The binder covered a patch of a DUF1801 domain-containing protein from the Terrabacteria group, made up of strands and neighbouring loops with a short stretch of helix. Tyrosines and aliphatic side chains lay there among polar and charged ones.

Target sequence: MADLESVEARIWELLEPYREELEEATIYGMPSLRWPGSGSHDYFAAVQRSARKVSLYAIAVDTWPETLQPSSARFQSTRTGKATFSFPSLDDELASELEEFLRRLYVLYREHHSSATT

Starting binder, a 92-residue minibinder: QFFRFSGLSSSEEREIEEMLEKLQEIHEEVISKVRNSSDARTIREALRRVKRIAREFLNADSSEREEYLSIVDTELEIAIDFLENKLEDLEQ

Backbone model:
């Protein structure tokens, strides 16, 4: 119980820097971060804590799968679907890789959406 | 009189149909275990877009299907994962 709450909190800590430009929204009733004015399905990240894991949905990776290429095999093994990353636990090594992955993905996500808004 | 151009193979169409069937089955199972109508409504509303897009994909002609393909597979997969996680929560 407290372990998965800590995992979820850690993921939100890694997402905190992006709140400067992204807005809070929801997708499927889950909290998400998306570009201001974008549709609910054009989110950067959404997070779901469940009984056995915390899921990160980073739908933008489907558009820019090259952002995963630098990640270790261990980090890439957290990917349980095309844009679904599953964390039954989150140690410092995985958290560091998640942070770097999110940073790479955000560069492309922000570039894409900022060119559409003026 | 007009020849229809296929934008996708029949195996891709079958896969999307199977995912939609799985989504419907899991959705019904989750709804049967949710105790209050507000939660049931929230879950149904959250999935409405994905179901609509998948059905539009299956009913579209081949030229329109290419427009939907890039979002249907990934969104169905996420919706199924979301519901599977929800079901695990309800079964504990």
């Amino acid at each position: 119980m407290a372990d998965l709450e800590s995992v979820e909190a850690r993921i939100w800590e890694l997402l905190e820097p992006y709140r400067e430009e992204l807005e809070e929204a929801t997708i499927y009733g889950m909290p998400s971060l998306r570009w201001p004015g974008s549709g609910s399905h054009d989110y950067f990240a959404a997070v779901q804590r469940s009984a056995r894991k915390v899921s990160l949905y980073a739908i933008a990776v489907d558009t820019w799968p090259e952002t995963l290429q630098p990640s270790s095999a261990r980090f890439q093994s957290t990917r349980t679907g095309k844009a679904t990353f599953s964390f039954p636990s989150l140690d410092d090594e995985l958290a560091s890789e998640l942070e770097e992955f999110l940073r790479r993905l955000y560069v492309l996500y922000r570039e894409h959406h900022s060119s559409a808004t003026t | 009189q007009f020849f229809r151009f296929s934008g996708l193979s029949s195996s891709e169409e079958r896969e999307i149909e199977e995912m939609l069937e799985k989504l419907q089955e899991i959705h019904e199972e989750v709804i049967s275990k949710v105790r209050n109508s507000s939660d049931a409504r929230t879950i149904r509303e959250a999935l409405r877009r994905v179901k609509r897009i998948a059905r539009e994909f299956l009913n579209a002609d081949s030229s329109e299907r290419e427009e939907y393909l890039s979002i249907v597979d990934t969104e169905l997969e996420i919706a199924i994962d979301f519901l599977e996680n929800k079901l695990e929560d309800l079964e504990q």

The binder met this surface mainly with its third helix, helped by its second. All structures and binding effects described here were predicted by computation, not measured in experiments.

## Trial 1: I78→E

Binder I78, in the third helix, lay against target Y28, Y57 and I59. With glutamate there, predicted affinity fell sharply. E78 kept Y57 and hydrogen-bonded to target Y43, but left Y28 and I59. Placing a charge in this hydrophobic patch probably cost more than the bond repaid.

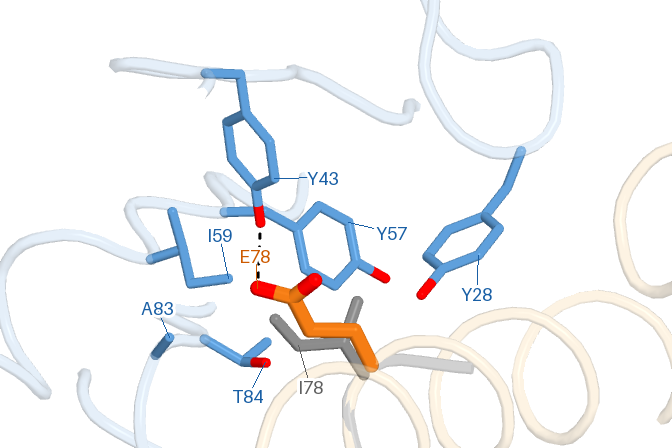
I78→E near target Y28, Y43, Y57 and I59, with the old side chain gray, the new one orange and target residues blue. Here and below, any dashes link polar atoms that lie close in one sampled model; the text goes by what most predictions agree on, which may be fewer bonds.

## Trial 2: D81→Q

Binder D81, one turn further along, formed a salt bridge with target K53 and a hydrogen bond with Y57. Glutamine left predicted affinity about level, and was not adopted. Q81 still touched Y57 but made neither polar link, suggesting that they contributed little net binding.

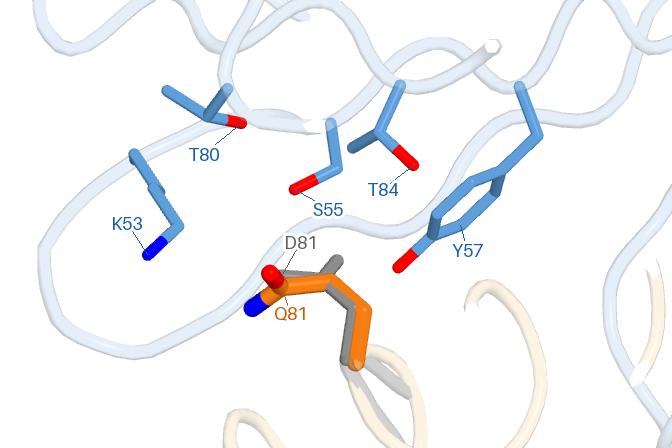
D81→Q with target K53, S55 and Y57.

## Trial 3: E77→D

Binder E77 rested on the target's G81–K82 loop and hydrogen-bonded to the K82 backbone. Shortening it to aspartate made no appreciable difference in silico. D77 lost G81 but kept the backbone bond, which either acid could apparently supply.

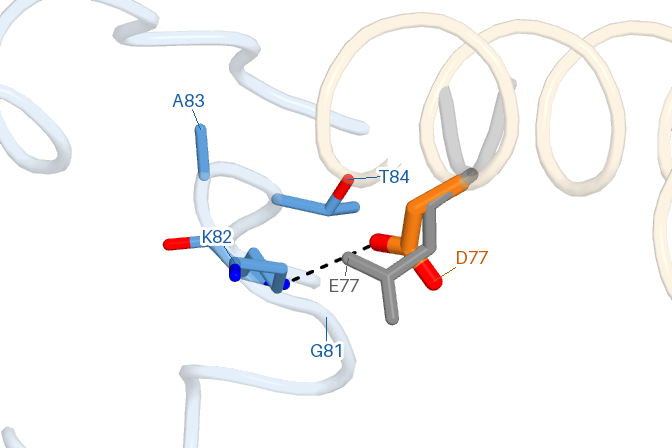
E77→D beside target G81 and K82.

## Trial 4: D89→N

Near the end of the third helix, binder D89 touched target S50 and hydrogen-bonded to the A51 backbone. The asparagine variant was on a par with the running best in silico. N89 preserved both contacts and added a bond to the backbone of target R49, so this loop did not seem to need a charged partner.

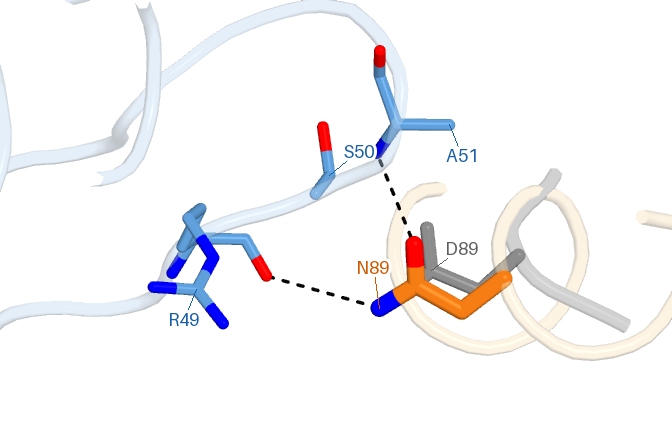
D89→N beside target R49, S50 and A51.

## Trial 5: A46→V

Binder A46, in the second helix, sat against target Y28. Predicted affinity held steady with valine. V46 stayed on the ring, and binder T42 and R49 joined it while binder V50 lost touch. The extra bulk may simply have redistributed the packing.

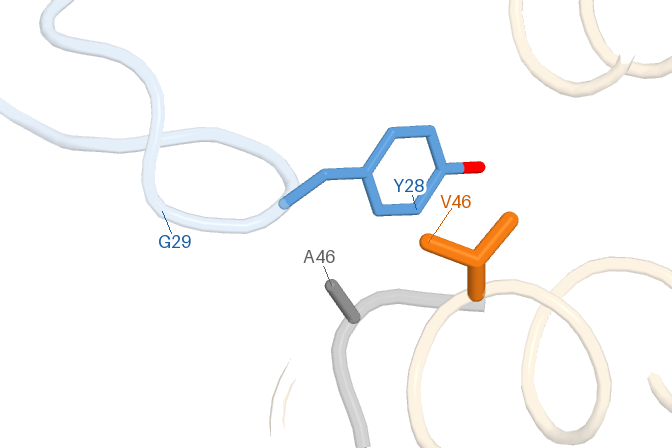
A46→V next to target Y28 and G29.

## Trial 6: N85→Q/E88→N

In the third helix, binder N85 hydrogen-bonded to target Q48, S55 and Y57, while binder E88 leaned on target R52. The double change underperformed in silico. Q85 traded the Q48 bond for one to S50, and N88 had no lasting contact. The longer amide may have fitted less well, but the two changes were not tested separately.

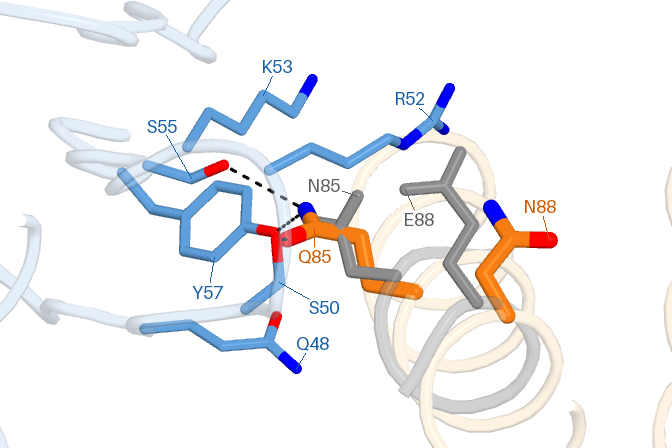
N85→Q/E88→N with target Q48, S50, R52, S55 and Y57.

## Trial 7: A46→L

Leucine next replaced binder A46, the small neighbour of target Y28. The result was neither a predicted gain nor a loss. L46 touched the ring, and nearby contacts shifted as they had with valine. The position seemed to tolerate larger hydrophobic groups without profiting from them.

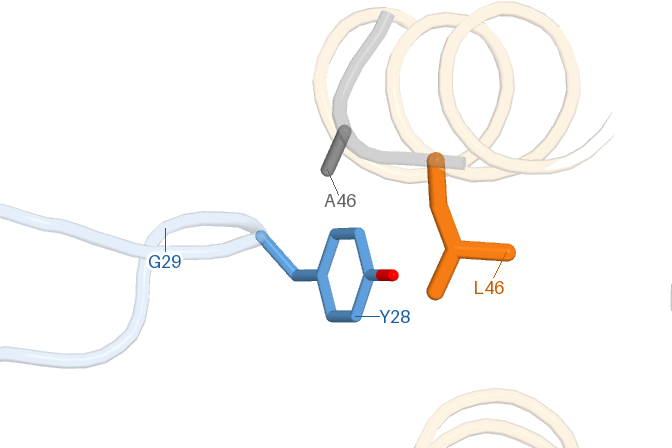
A46→L next to target Y28 and G29.

## Trial 8: E75→D

Binder E75, in the third helix, touched and hydrogen-bonded to target H41. With aspartate, predicted affinity was essentially unchanged. D75 retained H41 and added hydrogen bonding to target Y28, while binder D81 lost its salt bridge and N85 its bond to target S55. These shifts may have cancelled out.

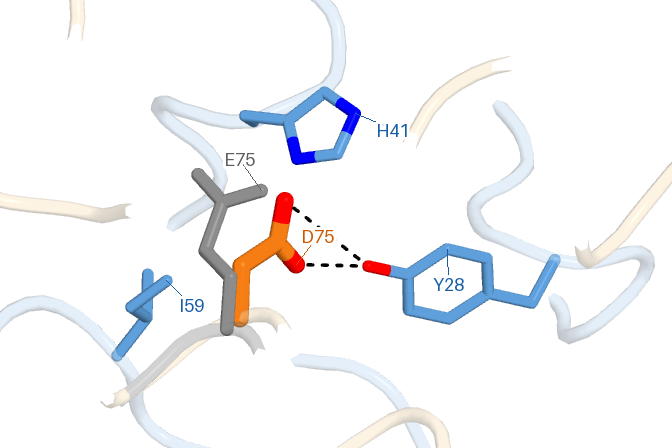
E75→D among target Y28, H41 and I59.

## Trial 9: R49→H/D81→Q

Binder R49, in the second helix, lay against target H41 and hydrogen-bonded to it; binder D81 engaged target K53 and Y57. The pair of changes outperformed the starting design in silico and became the running best. H49 and Q81 still touched H41 and Y57, respectively, without the old polar links, and binder E75 now reached target I59. Since D81→Q alone had been neutral, the histidine probably mattered, by itself or together with the glutamine. A compact ring may suit H41 better than a long, charged chain.

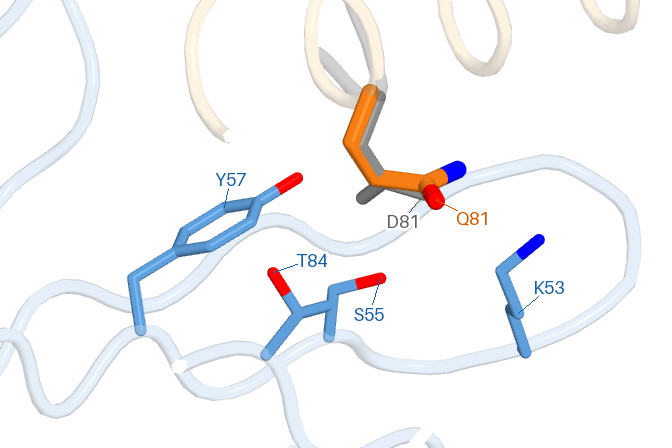
D81→Q, one of this trial's changes, with target K53, S55 and Y57.

## Trial 10: D89→T

On the new running best, binder D89 still touched target S50 and bonded to the A51 backbone. Threonine brought a predicted gain and was carried forward. T89 kept only the A51 bond, but binder Q81 picked up target T80 and T84, and binder F82 regained contact with target Q48. Removing the charge was unlikely to be the whole reason, as asparagine had not helped earlier. The branched side chain may have seated the helix differently.

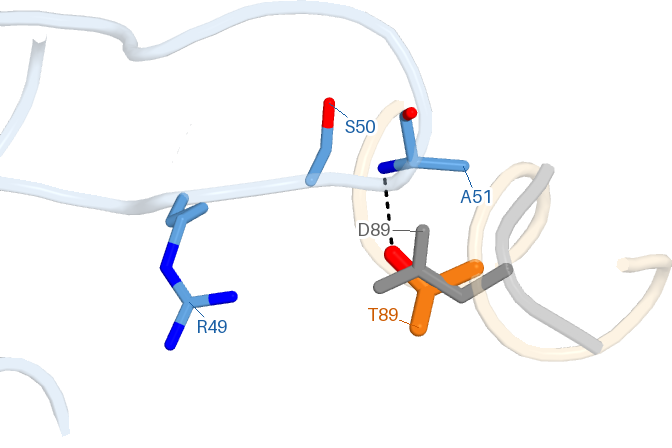
D89→T beside target R49, S50 and A51.

## Trial 11: E88→Y

Binder E88 now formed a salt bridge with target R52, hydrogen-bonded to S50 and touched A51. Tyrosine caused a large predicted loss. Y88 lay against A51 and R52 without either polar link, and binder Q81, F82 and N85 lost hydrogen bonds as well. The bulky ring may have disturbed the fit further along the helix.

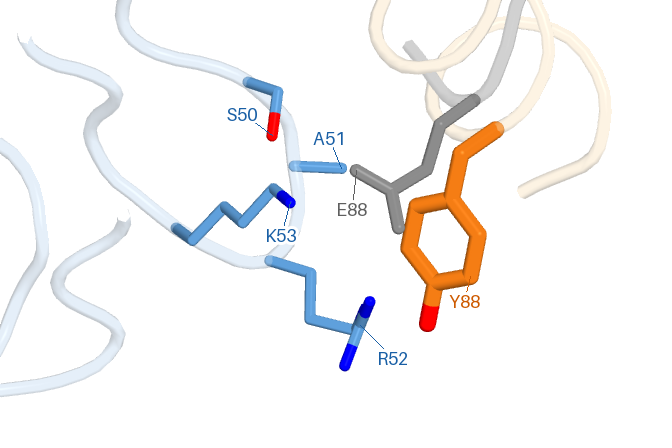
E88→Y with target S50, A51 and R52.

## Trial 12: F82→D

Binder F82, in the third helix, nestled among target Y28, M30 and Q48, with backbone hydrogen bonding to Q48 and Y57. The aspartate variant underperformed badly in silico. It could not be placed reliably on the target, so its contacts were unknown. A small, charged group was presumably a poor substitute for a ring in this largely hydrophobic site.

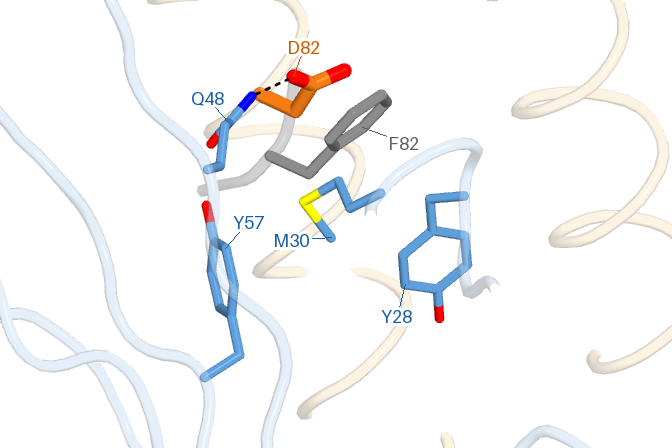
F82→D with target Y28, M30, Q48 and Y57.

## Trial 13: E75→D

Aspartate was tried again at binder E75, which now touched target I59 as well as bonding to H41. This time predicted affinity fell. D75 bonded to H41 and Y28 but missed I59, and hydrogen bonds from binder Q81 to target T80 and from F82 to Y57 disappeared. The starting design had lacked these lost contacts, which could explain why shortening had been harmless there.

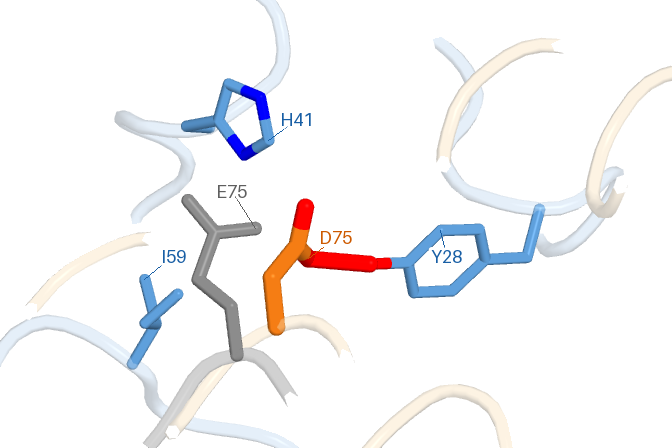
E75→D among target Y28, H41 and I59.

## Trial 14: E75→G

Glycine removed the binder E75 side chain that spanned target H41 and I59. The predicted loss was large. G75 only grazed target Y28 and I59, and binder H49 also parted from H41. Losing the H41 bond, which both acids had made, was a likely cause, and glycine may also have weakened the helix.

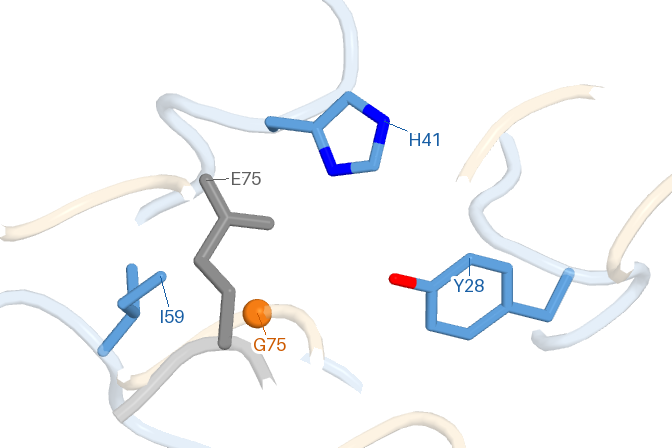
E75→G among target Y28, H41 and I59.

## Trial 15: E88→Y/Q92→R

Binder E88 engaged target S50, A51 and R52, while Q92, the binder's last residue, touched A51. Changing both sent predicted affinity far below that of the running best. Y88 hydrogen-bonded to R52 and R92 stayed on A51, but binder Q81, F82 and N85 lost the same bonds as in trial 11. Tyrosine alone had caused a large loss, and arginine did not rescue it.

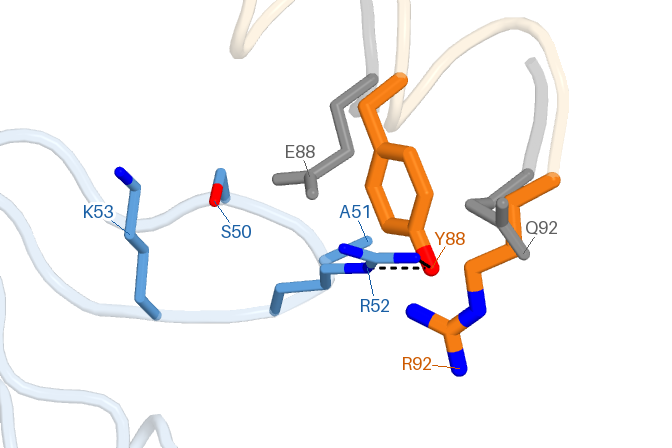
E88→Y/Q92→R with target S50, A51 and R52.

## Trial 16: I78→V

In the running best, binder I78 lay against target Y57 and I59. Valine raised predicted affinity and was kept. V78 touched only Y57, binder A79 returned to target Y28, and binder E88 let go of S50, A51 and R52. The contacts did not clearly explain the gain, though a smaller, still hydrophobic side chain may have let the helix settle more comfortably.

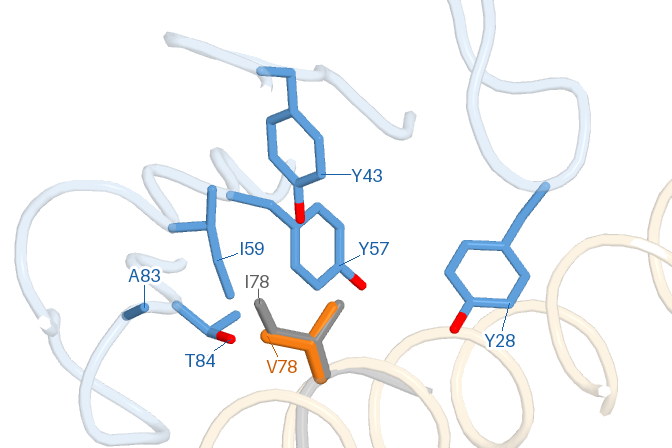
I78→V near target Y28, Y57 and I59.

## The final design

The best design overall carried R49→H/I78→V/D81→Q/D89→T. It far outperformed the start in silico, and its interface was predicted with confidence.

Final sequence: QFFRFSGLSSSEEREIEEMLEKLQEIHEEVISKVRNSSDARTIREALRHVKRIAREFLNADSSEREEYLSIVDTELEVAIQFLENKLETLEQ

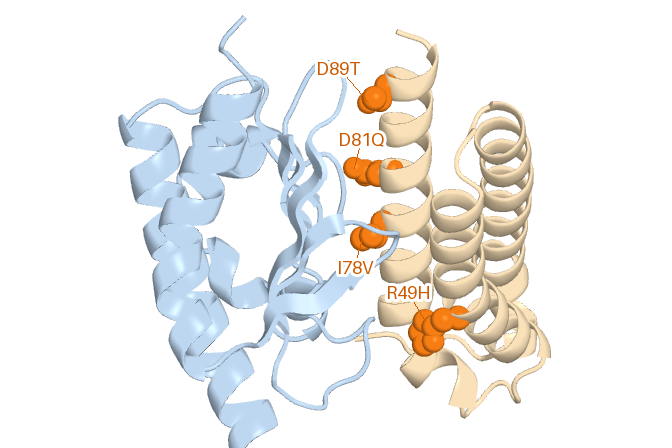
The final complex, with the target pale blue, the binder pale orange and side chains that differ from the start as orange spheres.

## What this target wants

The predictions favored a hydrophobic centre: phenylalanine at binder position 82 against target Y28, M30 and Q48, and a compact aliphatic residue at 78, preferably valine, against Y57. Acids at either position brought large predicted losses.

Around that centre, they favored polar side chains of suitable reach. In the binder, E75 spanned target H41 and I59, N85 bonded to Q48, S55 and Y57, and T89 met the A51 backbone. Binder H49 and Q81 helped as a pair, facing target H41 and T80/T84. Binder position 46 accepted alanine, valine or leucine, and 77 accepted either acid.

The predictions argued against glycine at binder position 75, aspartate there in the improved interface, and the N85→Q/E88→N pair. Tyrosine at 88 was also disfavored, even though E88 made no contact in the final design. Extra hydrogen bonds were a poor guide, since every predicted gain came with replacement side chains that made fewer direct contacts than the ones they displaced.